The target is an IclR-ED domain-containing protein from Halobellus sp. Atlit-38R.

Target sequence: MHCTAVGKAMLAHMREDHVEKVIDEEGMPQKTQNTITDRETLYEELAEIRETDIAIDREEFGEGLRCIATPIVKSNSTVLGSISVSAPTTRMKNNEFEEETKESLREAANVVELNIRNY

Starting minibinder: HNKSSDPIILKIHFPDDDGKPDARVELEVPNPNLNEEAVRKALEEAKKAAKGAVSVRDVIKVVAALFLKLLKLKLKNQ

The two are predicted to dock like this:
């Protein structure tokens, strides 16, 4: 979970004791030169994800691939699922594609979350 | 017995300028507790609605609509 956009999006909404349990069970194996392999760096990134609602995997799981994910959250911390976009790094480095993707994911998450908040 | 605890995963690929599908949008819904036939029909409808899409924004909108549909079905059956 530490090296994928969806995994980090979910970890960002877990209690710290649950995140520690996931790390203890899975470890933080290095998949690429970019994989996060230490707890302090991971917790800093999870805090950023909680503020932005966007998680990014910049070739952390696989070379040449990037993924952007947004969690769908009910009530302040229950993750109901995620929407993500994966593409080759060359396509993602086109600033228009990456920025369009982030904007579209945020819009989609807002729409879904507003429509379920009274359920 | 009709409920599944497996996550729902939908992947929709869309092409680059060369017509090759090198990007994809993915929806993941863990532990949906929904009727499998209803899920299958909703996934088929979403795949049809996304067919021929060439922008990431359009595919994300279809996937978000599917997600919302699945969540409403789950909440309605409580």

All structures and outcomes here were computed, with each change judged from a predicted interface rather than measured.

## Round 1

The binder first received Arg24Gly/Arg57Tyr/Leu68Phe. Arg24 had paired backbones with target Ser86, while helical Arg57 formed salt bridges with target Glu103 and Glu107, and Leu68 touched target Val112 and Asn115.

This variant was predicted to bind far worse. Tyr57 hydrogen-bonded to target Glu100 but could not replace the charge pairs, and Phe68 left Val112. Flexible glycine may also have loosened the strand.

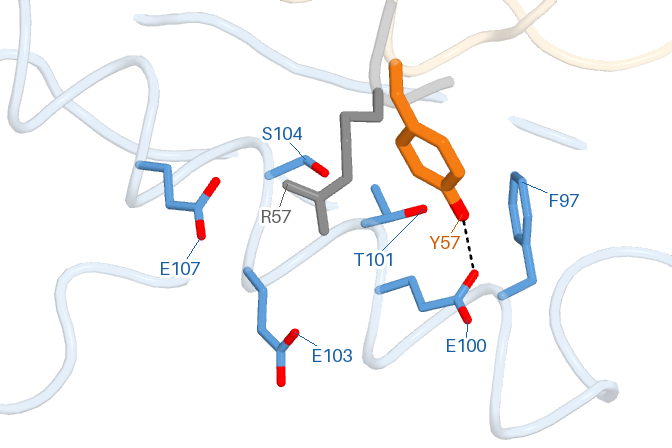
Arg57Tyr near target Glu100, Glu103 and Glu107, with the old side chain gray, the new one orange and target residues blue. In every panel, a dashed line is a polar contact in that particular model; some don't hold up in repeat predictions, and the text doesn't count them.

## Round 2

Ala23Asn/Arg24Val/Leu71Ile altered the binder's pairing strand and second helix. Ala23 had rested against target Ala87 and Arg91, Arg24 paired with Ser86, and Leu71 bridged Leu80 and Ile116.

The result ranked worse. Val24 preserved the pairing, but Asn23 only grazed the target and Ile71 lost Ile116, suggesting looser packing.

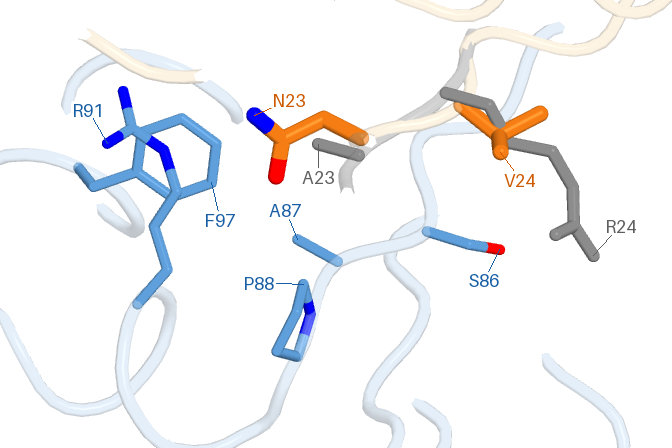
Ala23Asn/Arg24Val beside target Ser86, Ala87 and Arg91.

## Round 3

Next came Glu26Val/Leu27Phe/Leu71Gln. Glu26 had paired with the target's Ser84 backbone, Leu27 brushed Ser82 and Ile83, and Leu71 spanned Leu80 and Ile116.

The variant underperformed in silico. Strand contacts hardly changed, but Gln71 lost target Leu80, and its polar amide probably suited that hydrophobic patch poorly.

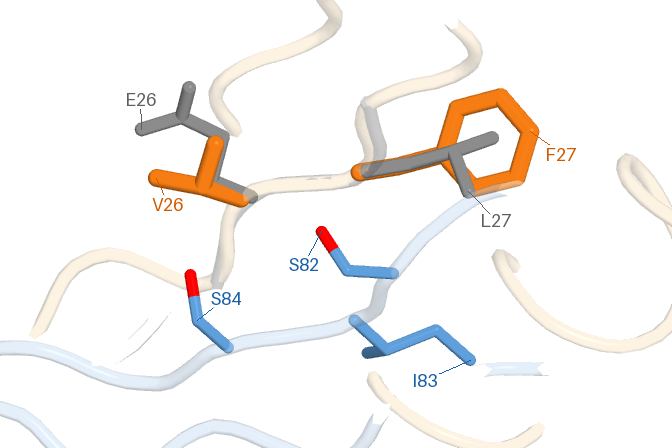
Glu26Val/Leu27Phe along target Ser82, Ile83 and Ser84.

## Round 4

In Asp22Glu/Glu28Gln/Pro30Lys, the outgoing Asp22 had a salt bridge with target Arg91, Glu28 paired with Ser82, and Pro30 skimmed Leu80 and Gly81.

Predicted binding stayed about level. Glu22 lost the salt bridge and Gln28 kept the pairing. Lys30, which has the backbone NH that proline lacks, paired with target Leu80, perhaps offsetting the loss.

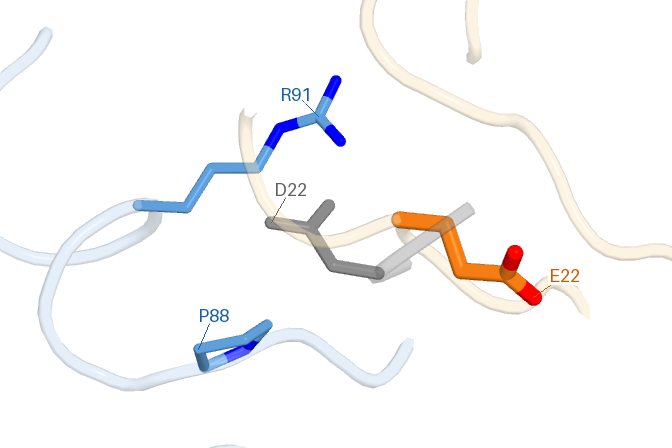
Asp22Glu near target Pro88 and Arg91.

## Round 5

Arg24Glu/Glu26Tyr/Leu27Phe all fell on the binder strand, where Arg24 and Glu26 had paired with target Ser86 and Ser84, and Leu27 lightly met Ile83.

They were predicted to impair binding. The pairing survived, and both aromatics added contacts. Phe27 gained target Ile83 as binder Val63 lost it, so the ring may have displaced existing packing.

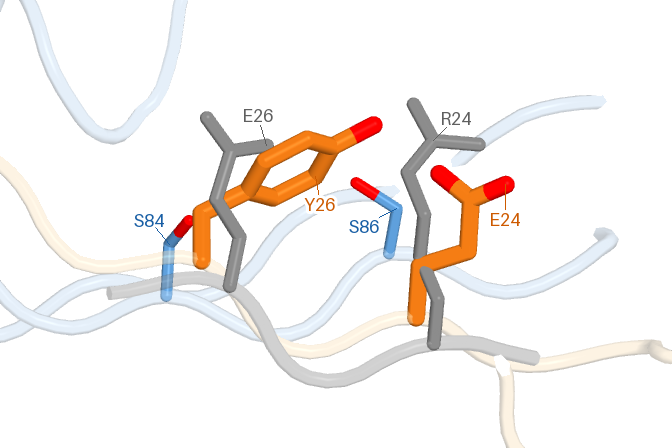
Glu26Tyr/Arg24Glu opposite target Ser84 and Ser86.

## Round 6

Val25Glu/Pro30Met/Ile60Leu replaced two residues lightly touching the target strand, plus helical Ile60, which sat against target Val85, Ser104 and Leu105.

The ranking hardly moved. Leu60 kept those partners, while Glu25 and Met30 made no stable contact. The pose shifted and binder Ile8 paired with target Leu80 and Ser82, so this says little about the original arrangement.

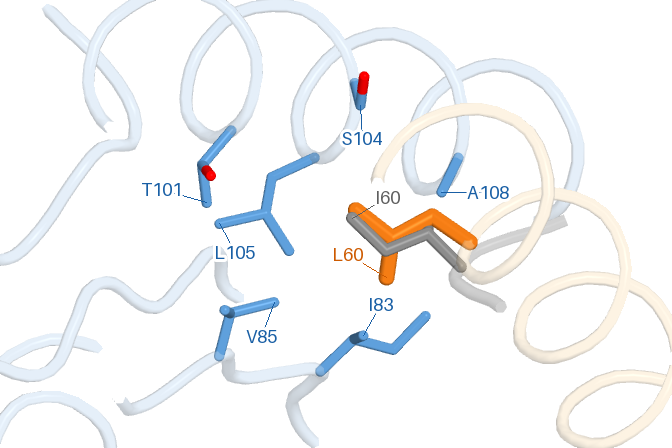
Ile60Leu among target Val85, Ser104 and Leu105.

## Round 7

Glu26Asn/Leu27Val/Ile60Phe revisited the pairing with target Ser84, the light touch on Ile83, and the packing against Val85 and Leu105.

This was a predicted loss. Asn26 still paired and Val27 only brushed Ser82. Phe60 additionally reached target Ile83 and Ala108, but binder Asp22 lost its contacts, so the ring's bulk may have disturbed the fit.

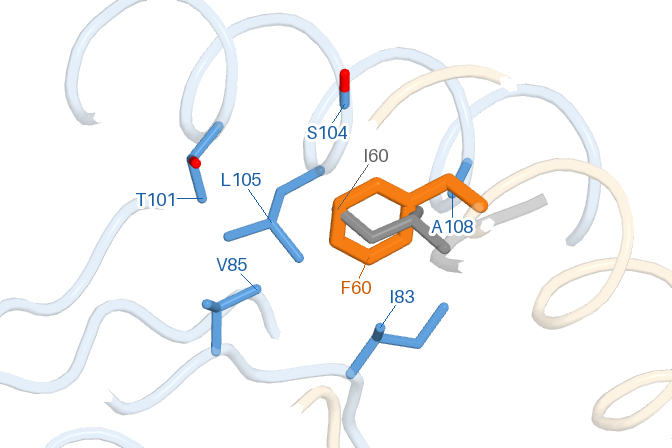
Ile60Phe among target Ile83, Val85, Leu105 and Ala108.

## Round 8

Before Asp22Leu/Val25Thr/Leu75Gln, Asp22 had engaged target Arg91 and Pro88, Val25 grazed Val85, and Leu75 leaned on Tyr119.

The variant ranked far worse. Leu22 touched Arg91 without a salt bridge, though round 4 had tolerated losing that bond. Thr25 met Val85 and Gln75 kept Tyr119, possibly putting polar groups where hydrophobic ones fitted better.

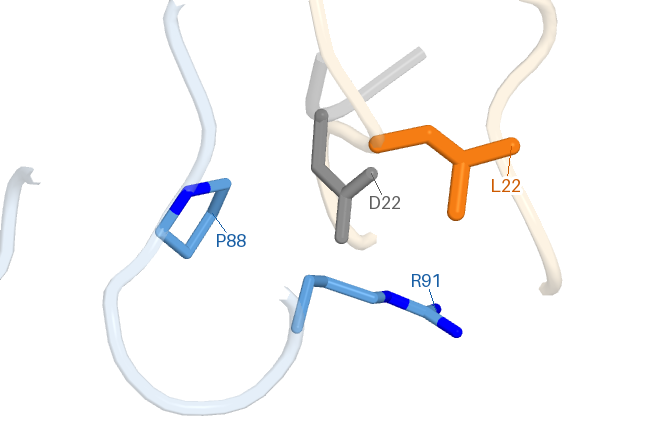
Asp22Leu near target Pro88 and Arg91.

## Round 9

Pro30Asp/Ala64Phe/Lys72Phe followed. Pro30 had skimmed target Leu80, helical Ala64 faced Ala108, and Lys72 lay against Tyr119.

A large predicted loss resulted. Asp30 only grazed Leu80, and Phe72 retained Tyr119. Phe64 pushed among target Ile72, Ile83, Leu105 and Val112, where its added contacts plausibly reflected crowding.

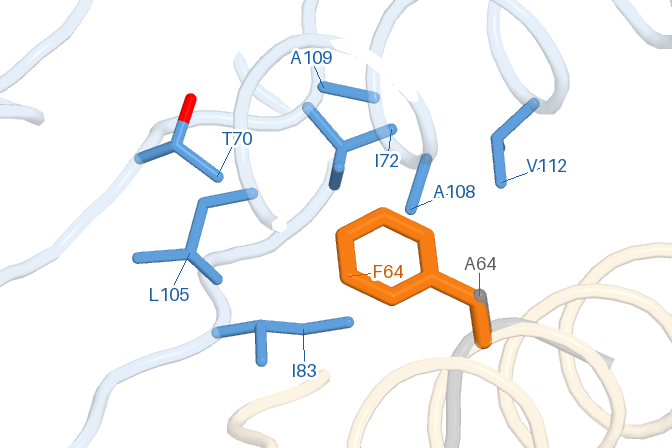
Ala64Phe surrounded by target Ile72, Ile83, Leu105, Ala108 and Val112.

## Round 10

With Ala23Thr/Glu28Val/Lys48Ala, the binder gave up Ala23 beside target Ala87 and Arg91, Glu28 opposite Ser82, and the noncontacting Lys48.

It performed much like the parent in silico. Thr23 hydrogen-bonded to Arg91 and Val28 reached target Met10. Arg91 swapped its salt bridge from binder Asp22 to Asp16, so gains and losses may have balanced.

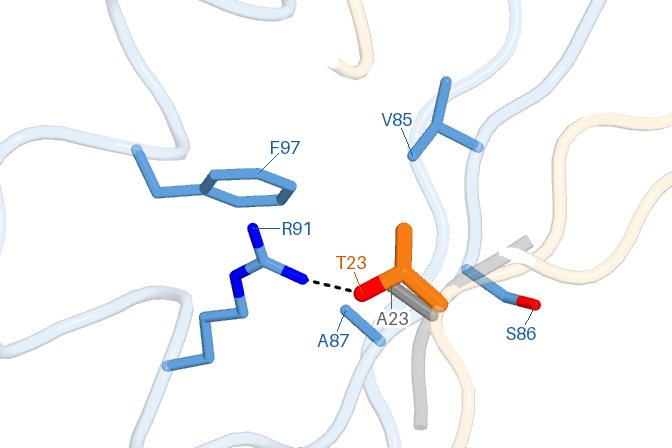
Ala23Thr beside target Ala87 and Arg91.

## Round 11

Arg24Val/Pro30Leu/Lys61Arg changed the partner of target Ser86, the proline skimming Leu80, and a helical lysine without steady contact.

This variant was predicted to bind better and became the parent. Val24 kept its pairing, and Arg61 brushed target Glu107. Leu30 paired with the Leu80 backbone and nestled against Met10, Leu80 and Gly81. Extending the pairing while covering a hydrophobic patch is a plausible explanation, though Leu30 was never tested alone.

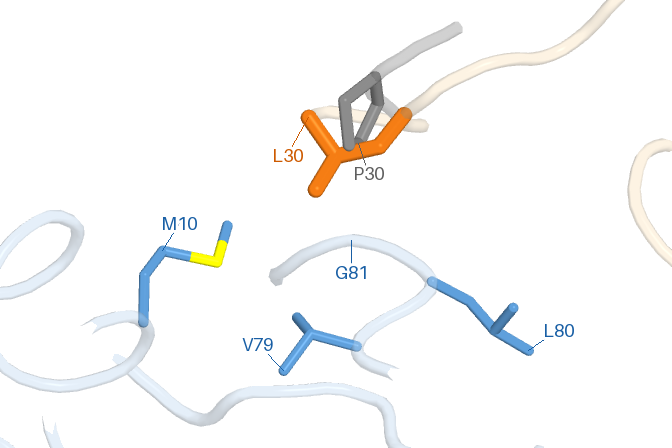
Pro30Leu near target Met10, Leu80 and Gly81.

## Round 12

Ala23Thr/Glu28Val/Ala50Val was made on the new parent, where Ala23 only grazed target Ala87 and Arg91, Glu28 paired with Ser82, and Ala50 had no stable contact.

Predicted binding was essentially unchanged. Thr23 again bonded to Arg91 and Val28 reached Met10, without evident benefit.

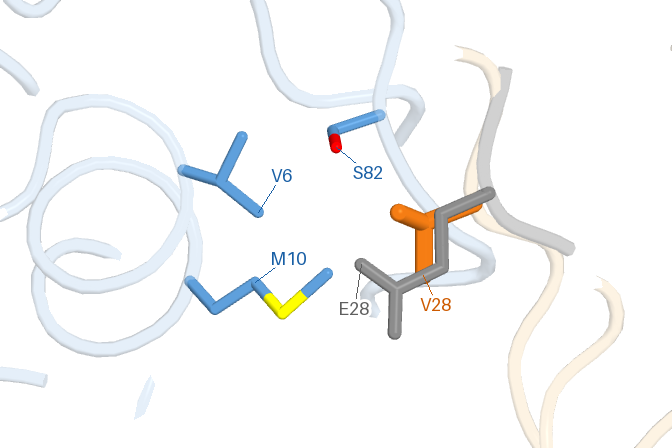
Glu28Val near target Val6, Met10 and Ser82.

## Round 13

Ala23Thr/Val29Leu/Lys72Ile replaced the alanine near target Arg91, a strand valine brushing Leu80 and Gly81, and the lysine against Tyr119.

The combination outperformed the parent in silico and was carried forward. Thr23 bonded to Arg91, Leu29 stayed peripheral, and binder Ile72 offered Tyr119 a fully hydrophobic neighbor. Since Thr23 had appeared in two neutral variants, the other changes may have mattered, though the contacts do not settle it.

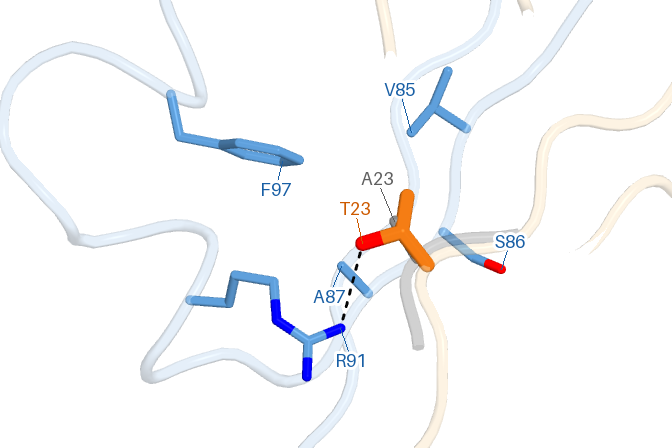
Ala23Thr with target Ala87, Arg91 and Phe97.

## Round 14

In Lys3Phe/Glu28Val/Leu75Ile, the original Lys3 had no steady partner, Glu28 paired with target Ser82, and Leu75 touched Lys74, Ile116 and Tyr119.

The variant ranked about the same. Phe3 stayed unengaged and Val28 met target Met10, while Ile75 kept Ile116 and Tyr119, apparently an adequate substitute.

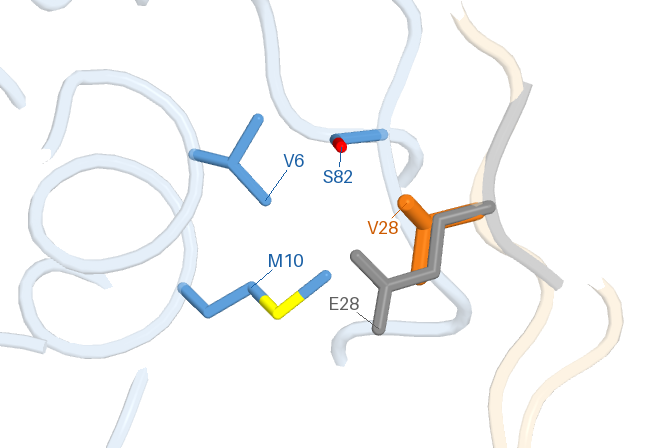
Glu28Val alongside target Met10 and Ser82.

## Round 15

Glu28Asp/Phe67Ala/Leu71Ala shortened three binder side chains. Glu28 had paired with target Ser82, Phe67 covered target Ile72 and Gly81 through Ile83, and Leu71 bridged Leu80 and Ile116.

Binding was predicted to be far worse. The binder took a different pose, with none of the three in steady contact, probably because the alanines removed a hydrophobic anchor.

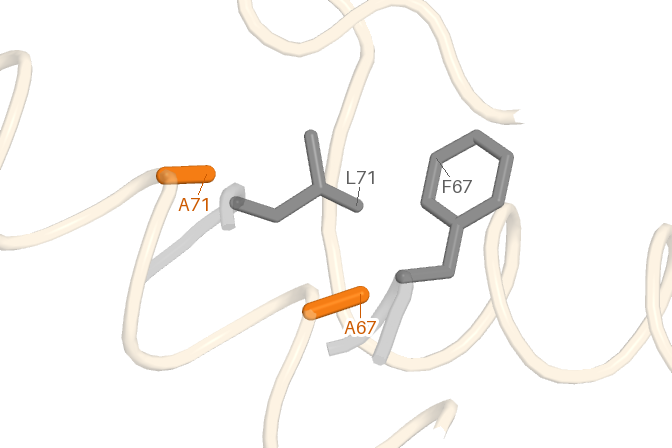
Phe67Ala/Leu71Ala, with the old binder overlaid on the new pose and no target residue near enough to draw.

## Round 16

Leu29Ile/Ala64Ile/Leu71Met altered residues that had brushed target Gly81, faced Ala108, and spanned Leu80 and Ile116, respectively.

The changes were predicted to impair binding. Ile29 remained peripheral, Met71 lost Ile116, and Ile64 gained no partners. Binder Phe67 also lost target Ser82 and Ile83, suggesting that extra bulk at 64 unseated the helix.

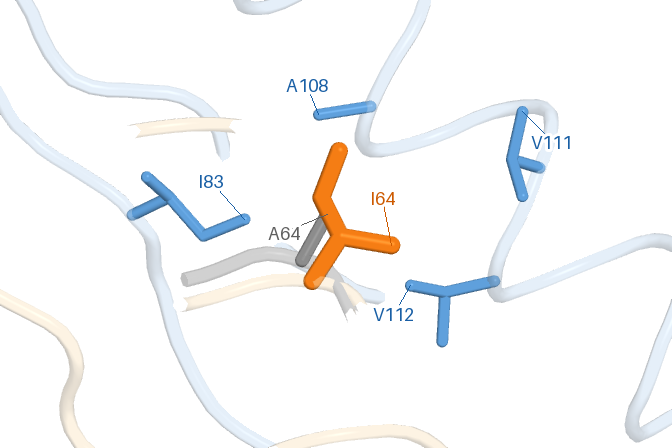
Ala64Ile facing target Ile83, Ala108 and Val112.

## Round 17

Before Asp22Glu/Leu27Gln/Glu28Lys, Asp22 had only grazed target Pro88 and Arg91, Leu27 brushed Ser82, and Glu28 paired with it.

The variant ranked far worse and adopted another pose, with all three disengaged. Because Glu22 had been tolerated earlier, suspicion falls on the charge reversal at 28 or on Gln27, which may have weakened the binder's own packing.

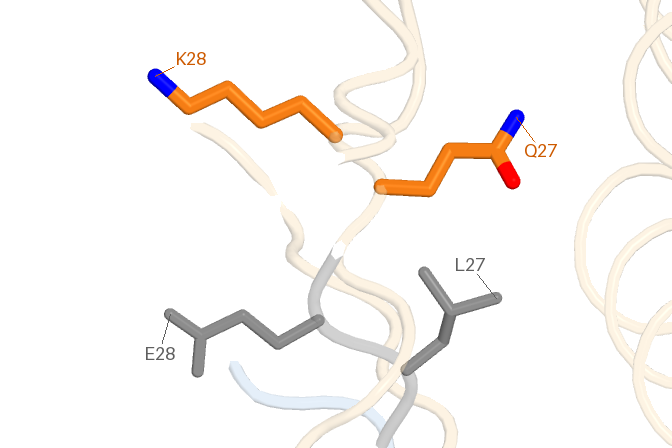
Glu28Lys/Leu27Gln, with the old binder overlaid on the new pose and no target residue within drawing range.

## Round 18

Lys20Leu/Glu26Gln/Arg61Thr changed a loop lysine against target Pro88, the partner of Ser84, and the arginine brushing Glu107.

There was no clear predicted gain or loss, and the parent was retained. Leu20 and Gln26 kept those contacts while Thr61 had none, suggesting that these charges were dispensable.

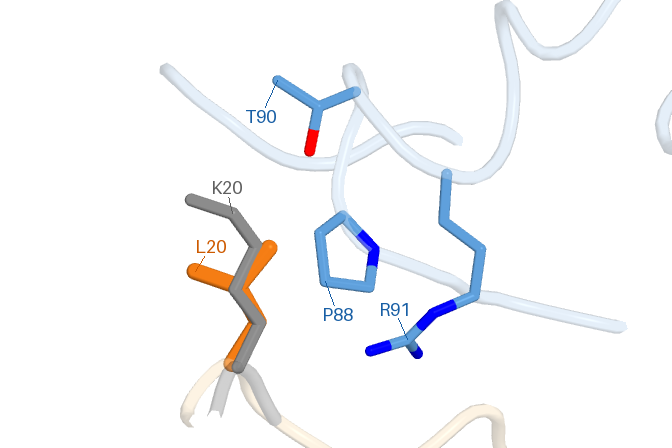
Lys20Leu near target Pro88, Thr90 and Arg91.

## What the predictions favor

The best design came from round 13 and carried Ala23Thr/Arg24Val/Val29Leu/Pro30Leu/Lys61Arg/Lys72Ile. It was predicted to bind far better than the start, with a confidently modelled interface.

Final sequence: HNKSSDPIILKIHFPDDDGKPDTVVELELLNPNLNEEAVRKALEEAKKAAKGAVSVRDVIRVVAALFLKLLILKLKNQ

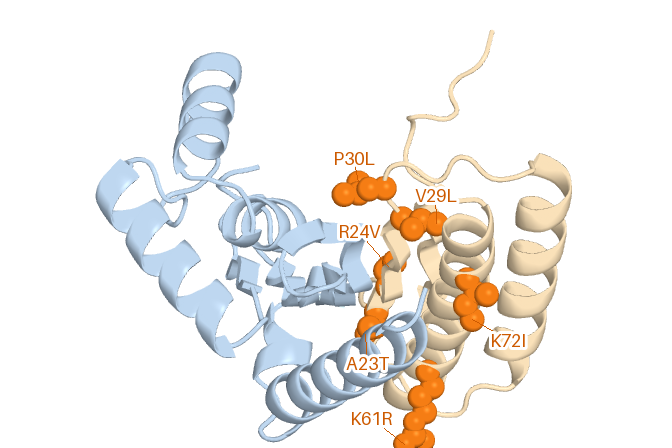
The final complex, with the target pale blue, the binder pale orange and changed side chains as orange spheres.

The predictions favor a binder strand whose positions 24, 26, 28 and 30 pair with the backbones of target Ser86, Ser84, Ser82 and Leu80. Side chains there had some latitude, with Val24 and Leu30 in the best design and Gln tolerated at 26 and 28. Near target Arg91, the model placed binder Asp16, Asp18 and a hydrogen-bonding Thr23.

On the binder helix, they favor Ile60 against target Val85 and Leu105, small Ala64 opposite Ala108, aromatic Phe67 over Ile83, and Leu71 between Leu80 and Ile116. Aliphatic residues at 72 and 75 suit target Tyr119, and Arg57 complements Glu107.

Since changes were always made in groups, the warnings are inferences: avoid bulk at 64, an aromatic at 60, glycine in the strand, and replacing Leu27 or Leu71. Every variant with one of these ranked worse, even when it added contacts.